# Fitting an antibody to an arginine-rich surface

Arginine and lysine make awkward binding partners. Their charged tips are comfortable in water, so a binder that covers them must replace that water with well-placed polar groups. This site, on a bacterial DUF2945 domain-containing protein, mixes many such side chains with small hydrophobic patches and exposed strand backbone.

Target sequence: MPQEFRRGDRVEWNFRGRRVVGKVRKRLTARTEVAGQVVAASKDDPRYLVRSEKTGKETVRRPSGLTKLS

Starting antibody Fv: VH: QVQLQQPGAELVQPGTSVRLSCKASGYTFTDYYMHWVKQRPGQGLEWIGEIDSEDGDTNYNEKFKTKATLTVDKSSSTAYMQLSSLTSEDSAVYYCTRDDYFIEFPDYWGQGTLVTVSA VL: DIQMTQSPASLSASVGETVTITCRASGNVRSYFAWYQQKQGKSPQLLVYNADTLEDGVPSRFSGSESGTQYSLKINSLQPEDFGSYYCQHDYKIPLTFGSGTKLELK

Modelled complex:
Amino acid sequence: MPQEFRRGDRVEWNFRGRRVVGKVRKRLTARTEVAGQVVAASKDDPRYLVRSEKTGKETVRRPSGLTKLS
Amino acid sequence: QVQLQQPGAELVQPGTSVRLSCKASGYTFTDYYMHWVKQRPGQGLEWIGEIDSEDGDTNYNEKFKTKATLTVDKSSSTAYMQLSSLTSEDSAVYYCTRDDYFIEFPDYWGQGTLVTVSA
Amino acid sequence: DIQMTQSPASLSASVGETVTITCRASGNVRSYFAWYQQKQGKSPQLLVYNADTLEDGVPSRFSGSESGTQYSLKINSLQPEDFGSYYCQHDYKIPLTFGSGTKLELK
Repeated sequence: MPQEFRRGDRVEWNFRGRRVVGKVRKRLTARTEVAGQVVAASKDDPRYLVRSEKTGKETVRRPSGLTKLS
Repeated sequence: QVQLQQPGAELVQPGTSVRLSCKASGYTFTDYYMHWVKQRPGQGLEWIGEIDSEDGDTNYNEKFKTKATLTVDKSSSTAYMQLSSLTSEDSAVYYCTRDDYFIEFPDYWGQGTLVTVSA
Repeated sequence: DIQMTQSPASLSASVGETVTITCRASGNVRSYFAWYQQKQGKSPQLLVYNADTLEDGVPSRFSGSESGTQYSLKINSLQPEDFGSYYCQHDYKIPLTFGSGTKLELK
């Protein structure tokens, strides 16, 4: 089963080989538009909106692209 | 209506420097990275480096770290690349291309500047 | 550095044919992968990003796929406007690297 994350979870992800630390902002389970881009999420294929702690910039990641931090 | 305007050509002498410009319009300049890419005839594309248009933070391909210097001017929405100590190996087309933080890939390219280094 | 080995270097095909271009990454790039089209005398244009997502305005006859470290661009039913050069690229880590290109020519 894919790992589930919750709003506010502290996570890390890859950006061009750099470790980016941030927080989960929202779990997306339906097709929606974020930052002018369609995100084809579903309950079986969820996506996570994440925000960098350093820059405040947001992106979307699959569960496999995120690692929960303690 | 996104535009990245680059001069068409620059003719320069060996051993000098040149500063290439890339003027952006049709979008919020500070929301994107700017990348620079080199293309010599008969050779592929080489990534030179990137600059965050918001804070000027840069990352370079190590091959170009002493050759190229990337800067931005937020007030004019213009990115610059200075190439130093020019040689014939620097003769190429140089593209600027923007990189959307959200999709994280270059999605619009300038027309390129042909730099010709000749004695 | 991750190297992109692109093949074939050139390909002749007729309108209506289906062609496939491949790139092999020398290390795992985890779908941080894109394809570009460059028509003669023009700048590159993004076709596919994240290995399999079509950029807006790209015809559905284009498709991208990933198998391990191998990436493929398939063009179904070639049209006259599809001839030109194609480049793969990863942006998993610095430096970003491109494949050497594939020139797709009318037979």

The prefixes H: and L: mark the antibody's heavy and light chains, target residues have no prefix, and numbering is sequential along each chain. All structures and binding effects here are model predictions, so experiments might show something different.

## Round 1: H:F102L

Replacing H:Phe102 in CDR-H3 with leucine comes out far ahead of the starting design in the prediction. Phenylalanine rests against Val34, Ala35, Gln37, Val39, Thr59 and Val60. Leucine gives up Ala35 and Val39 but keeps the backbone hydrogen bond to Thr59 and adds one to the backbone of Val60. The smaller side chain may let the loop settle closer to that strand. This design becomes the current lead.

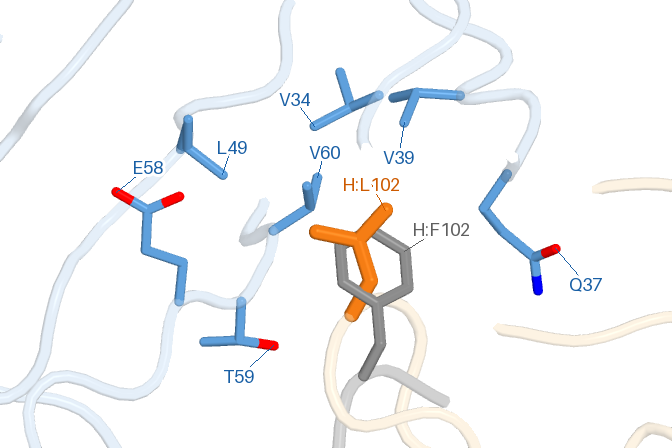
H:F102L near Val34, Gln37, Thr59 and Val60, with the old side chain gray, the new one orange and target residues blue. Dashes in these pictures mark polar contacts in a single prediction; the text counts only contacts that most of the models share.

## Round 2: H:D52V

Valine at this CDR-H2 position makes a far poorer predicted binder. H:Asp52 forms a salt bridge with Lys57, which a hydrocarbon side chain cannot replace. The variant has no reliable modelled pose, so blaming the lost charge pair is an inference. The lead stands.

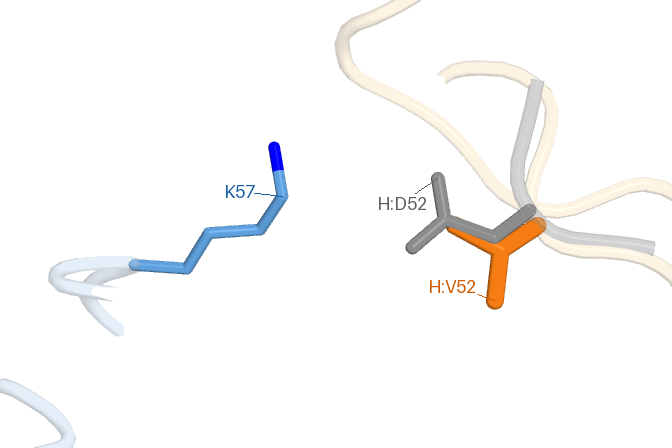
H:D52V beside Lys57.

## Round 3: H:D99L, H:I103T and L:Y92K

Together, these CDR-H3 and CDR-L3 changes fall far behind in the prediction and are dropped. In the lead, H:Asp99 pairs with Arg16, H:Ile103 grazes Gln37, and the L:Tyr92 backbone bonds to Asn14 and Gly17. The variant cannot be placed on the target with confidence. Removing an acid and adding a lysine plausibly suits this basic surface badly, though no single change can be blamed.

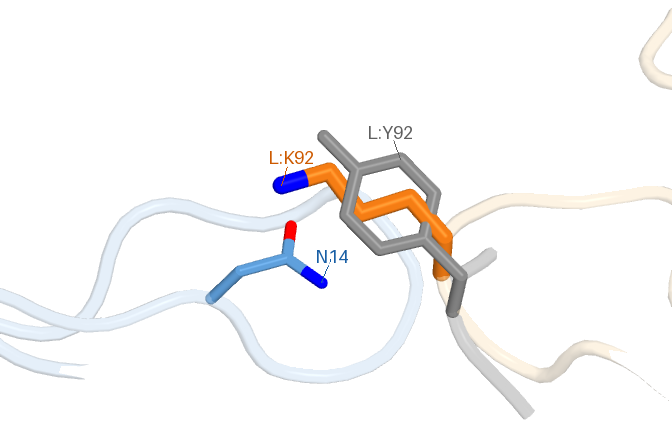
L:Y92K beside Asn14.

## Round 4: L:N50D, L:D52E and L:K93Y

This combination is a much poorer predicted binder and is set aside. In CDR-L2, L:Asp50 keeps the backbone hydrogen bond to Arg62 and now packs against it, while L:Glu52 preserves the salt bridge to the same arginine. L:Tyr93, like the lysine before it, only brushes Arg16 and Gly17. Elsewhere H:Asp57 loses its pairing with Arg18, but the contacts do not clearly explain so large a drop.

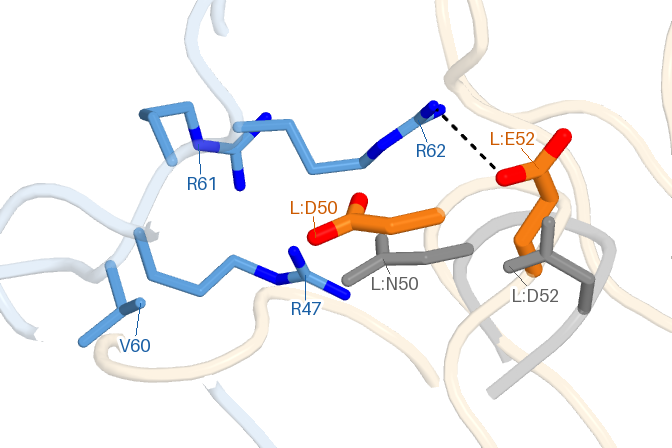
L:N50D and L:D52E near Arg47, Arg61 and Arg62.

## Round 5: L:K93H

Histidine at this CDR-L3 position comes out behind in the prediction, leaving the lead unchanged. Removing a positive charge near Arg16 might seem helpful, but both side chains make only glancing contact with Arg16 and Gly17. The interface offers no clear reason for the loss.

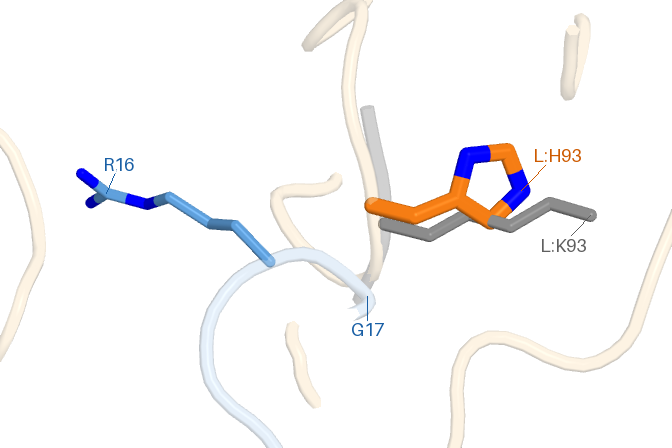
L:K93H near Arg16 and Gly17.

## Round 6: L:D91N

Turning this CDR-L3 aspartate into asparagine gives a better predicted binder, which becomes the current lead. L:Asp91 forms a salt bridge with Arg16, whereas asparagine hardly reaches it. H:Glu50 now packs on Arg16 and H:Ile103 on Gln37, although the H:Glu104 backbone bond to Arg16 goes. With H:Glu50 and H:Asp99 already serving this arginine, another acid may cost more to bury than it returns.

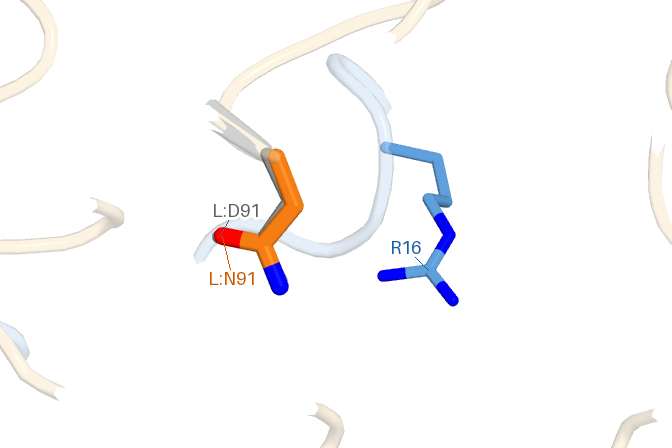
L:D91N beside Arg16.

## Round 7: H:Y101P

Proline in this CDR-H3 position falls behind in the prediction and is not kept. Like tyrosine, it lies against Lys57 and makes a backbone hydrogen bond to Thr59. Farther away, L:Thr53 loses its bond to Arg47. Proline's constrained backbone may shift the loop, but the local contacts reveal little.

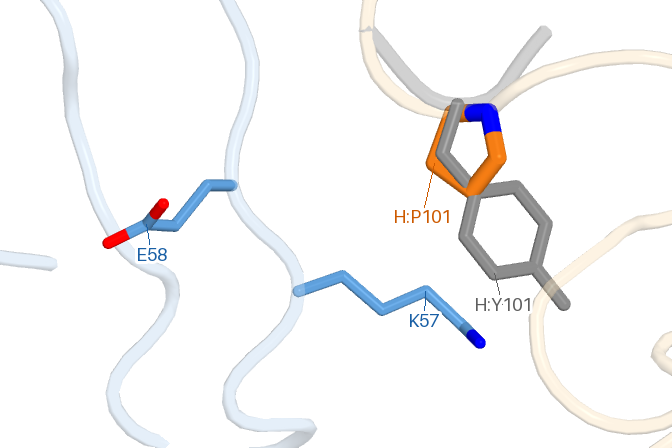
H:Y101P near Lys57 and Glu58.

## Round 8: L:T53D

Aspartate at this CDR-L2 position finishes about level in the prediction, so threonine stays. A hydrogen bond to Arg47 becomes salt bridges with Arg47 and Arg62, while H:Glu104 loses a hydrogen bond to Thr59. The new pairing may only just repay the cost of stripping water from the charges.

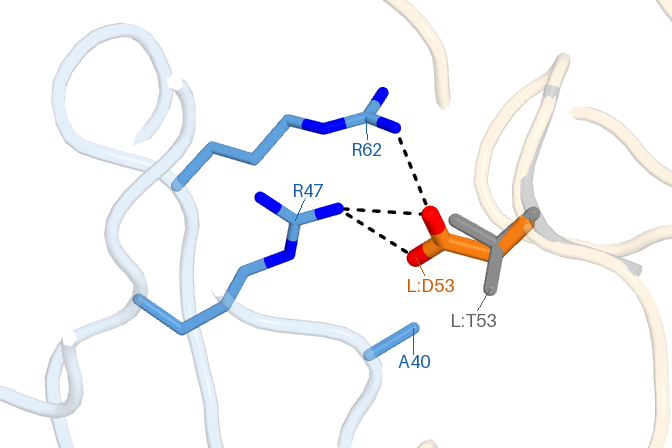
L:T53D near Ala40, Arg47 and Arg62.

## Round 9: H:Y32H

This CDR-H1 change yields a poorer predicted binder and is discarded. Neither tyrosine nor histidine holds a lasting contact with the target. Tyrosine might support the neighboring loops, but the contacts cannot establish that.

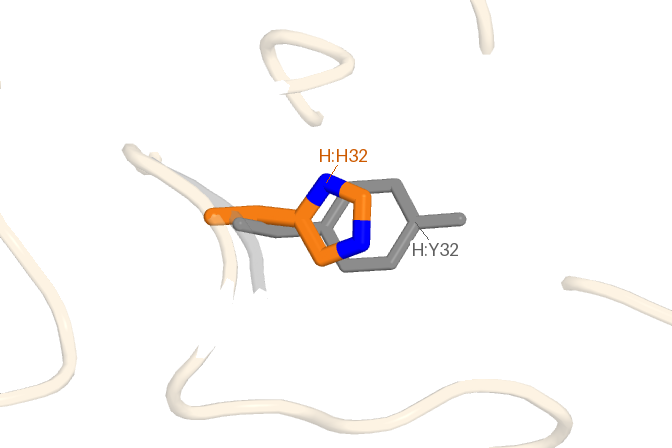
H:Y32H, with no target residue close enough to draw.

## Round 10: H:I103T

On its own, threonine here comes out behind in the prediction. H:Ile103 packs against Gln37, and the smaller, more polar threonine finds no steady partner. Hydrophobic reach appears useful in this part of CDR-H3, and the lead keeps isoleucine.

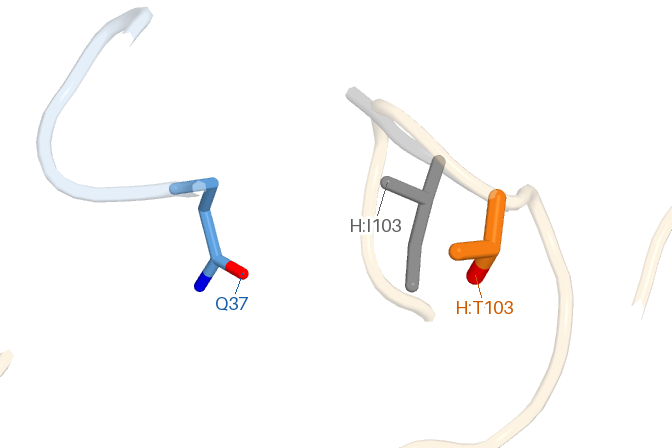
H:I103T beside Gln37.

## Round 11: H:Y101G, L:Y32L and L:I94M

The prediction puts this trio far behind the lead, and none of it carries forward. H:Gly101 loses the tyrosine's packing on Lys57 and its backbone bond to Thr59. In CDR-L1, L:Tyr32 packs on Asn14 and hydrogen bonds to its backbone and to Arg61, while leucine merely skims Asn14. L:Met94 retains the packing on Arg16. The missing tyrosines are likely suspects, though their effects cannot be separated.

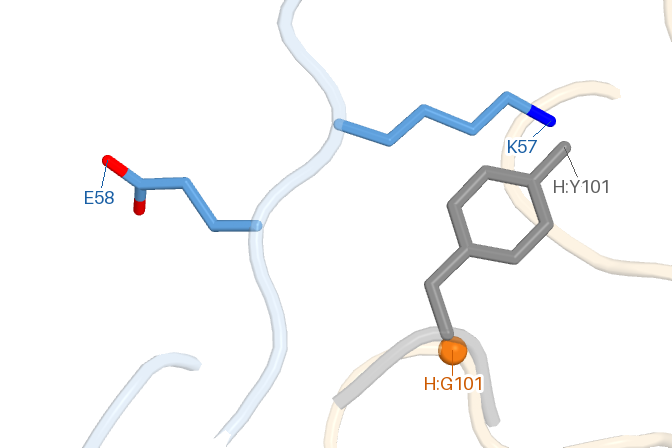
H:Y101G near Lys57 and Glu58.

## Round 12: H:D52T

Threonine makes a poorer predicted binder than the lead, which keeps H:Asp52. The salt bridge to Lys57 disappears, and threonine forms no stable contact in its place. Nearby H:Glu54 takes over the pairing, which may soften the loss without making it up.

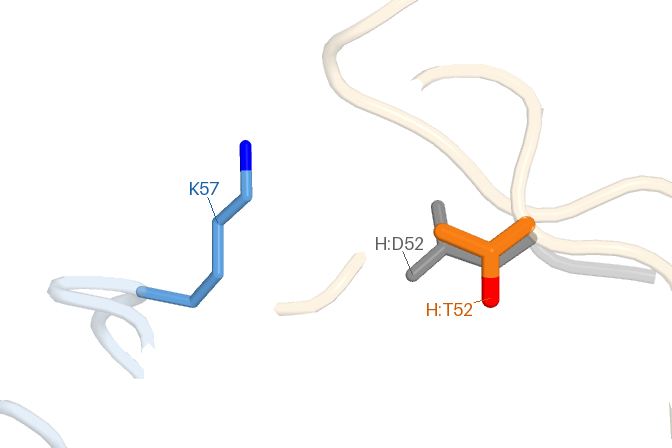
H:D52T beside Lys57.

## Round 13: L:Y92I

Isoleucine here roughly ties with the lead in the prediction and is not adopted. The ring's packing on Asn14 goes, but the hydrogen bonds to Asn14 and Gly17 survive because they come from the antibody's backbone. That backbone seems to matter more than the ring.

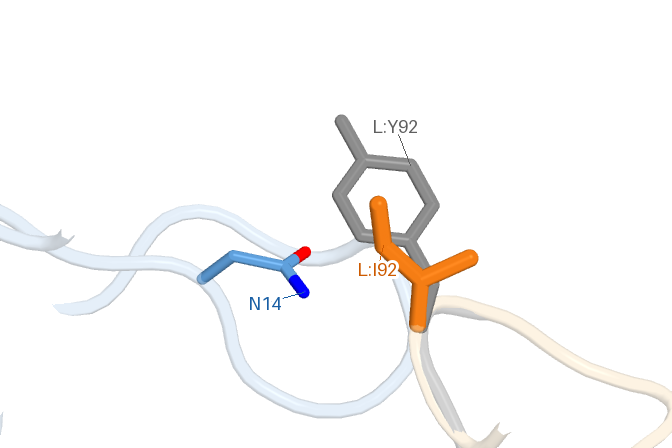
L:Y92I beside Asn14.

## Round 14: L:Y49I

This framework change produces a far poorer predicted binder, so tyrosine remains. L:Tyr49 only grazes Val38, and isoleucine has no steady contact. Yet the hydrogen bonds from H:Leu102 to Val60, L:Asn50 to Arg62 and L:Thr53 to Arg47 all vanish. The tyrosine probably helps position both CDR-H3 and CDR-L2.

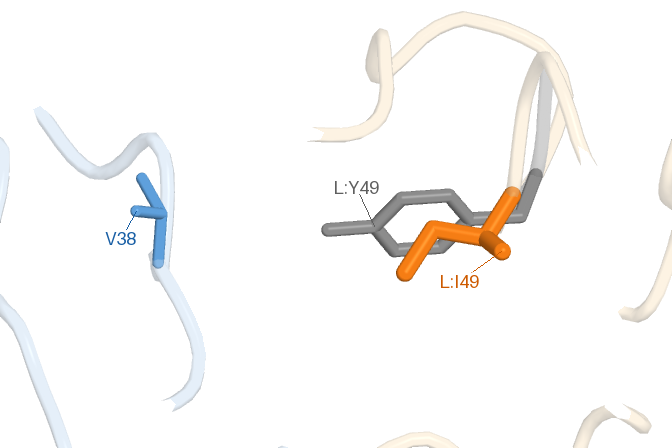
L:Y49I beside Val38.

## Round 15: L:N50L

Leucine at this CDR-L2 position lands far behind in the prediction and is dropped. It keeps the backbone bond to Arg62 and adds packing against that residue, as aspartate does in round 4. Extra contact is evidently no guarantee of a gain. Asparagine's small, neutral amide may suit this spot in a way the contacts do not show.

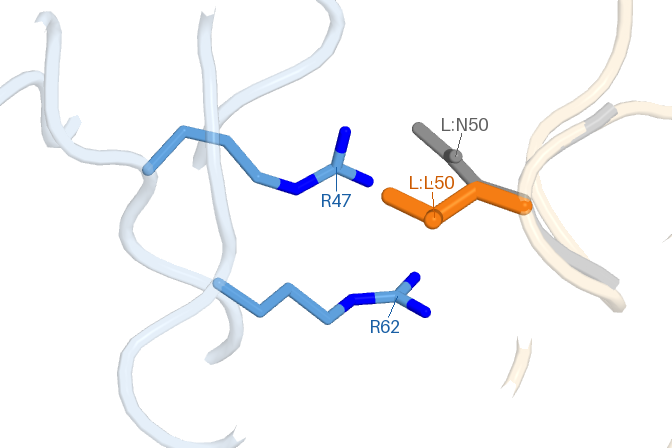
L:N50L near Arg47 and Arg62.

## Round 16: H:D52E

Glutamate gives a much poorer predicted binder, and the lead holds. Despite keeping the negative charge, it loses the salt bridge and scarcely touches Lys57. Taken with valine and threonine, this suggests that the position needs both aspartate's charge and its short reach.

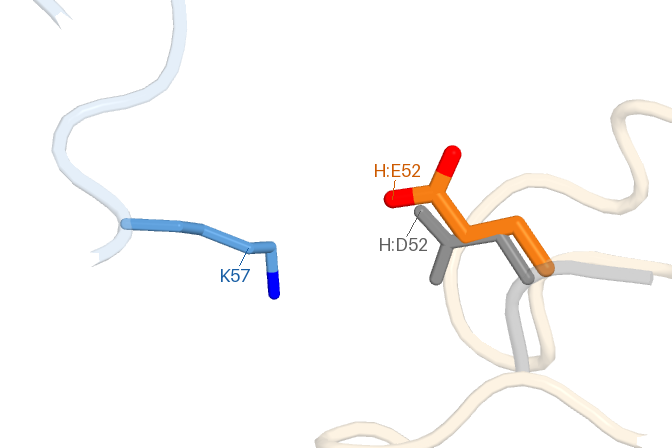
H:D52E beside Lys57.

## Round 17: H:D100N, L:S31D and L:T53D

These changes together come out ahead in the prediction and become the current lead. In CDR-H3, H:Asn100 hydrogen bonds to Gln37, which the aspartate only brushes. In CDR-L1, L:Asp31 turns serine's faint contact with Arg62 into a salt bridge. L:Asp53 again pairs with Arg47 and Arg62. Since L:T53D alone is neutral, the gain probably involves its companions, but neither is tested separately.

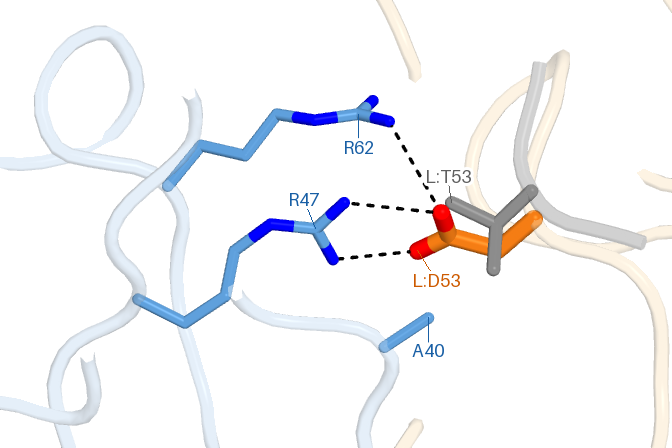
L:T53D near Ala40, Arg47 and Arg62.

## The resulting design

The best design overall carries H:F102L, H:D100N, L:S31D, L:T53D and L:D91N. It is a far better predicted binder than the start, with a confidently modelled interface.

Final sequence: VH: QVQLQQPGAELVQPGTSVRLSCKASGYTFTDYYMHWVKQRPGQGLEWIGEIDSEDGDTNYNEKFKTKATLTVDKSSSTAYMQLSSLTSEDSAVYYCTRDNYLIEFPDYWGQGTLVTVSA VL: DIQMTQSPASLSASVGETVTITCRASGNVRDYFAWYQQKQGKSPQLLVYNADDLEDGVPSRFSGSESGTQYSLKINSLQPEDFGSYYCQHNYKIPLTFGSGTKLELK

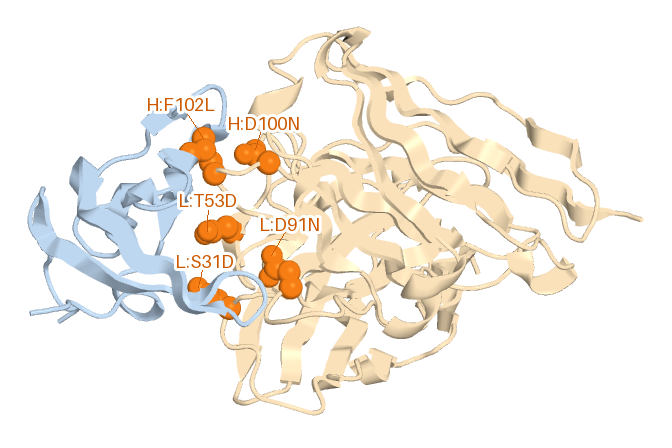
The whole final complex, with the target pale blue, the binder pale orange and side chains that differ from the start as orange spheres.

## What this target wants

The predictions favor precisely placed acids. Lys57 is best met by H:Asp52, and Arg16 pairs with H:Glu50 and H:Asp99, with neutral L:Asn91 preferred alongside. H:Glu104 meets Arg61. L:Asp31, L:Asp52 and L:Asp53 gather around Arg62, with L:Asp53 also reaching Arg47, though their individual benefits are unproven.

In CDR-H3, they favor compact, hydrophobic H:Leu102 near Val34, with its backbone bonded to Thr59 and Val60. H:Tyr101 flanks it on one side and H:Ile103, against Gln37, on the other. In the light chain, L:Tyr32 links Asn14 and Arg61, while L:Tyr92 seems to work mainly through its backbone.

The predictions argue against lengthening or neutralizing H:Asp52, putting proline in place of H:Tyr101, shrinking H:Ile103 and making L:Asn50 hydrophobic. They also favor keeping L:Tyr49, H:Tyr32 and L:Lys93, whose replacements fare worse even though they make little or no target contact when tested.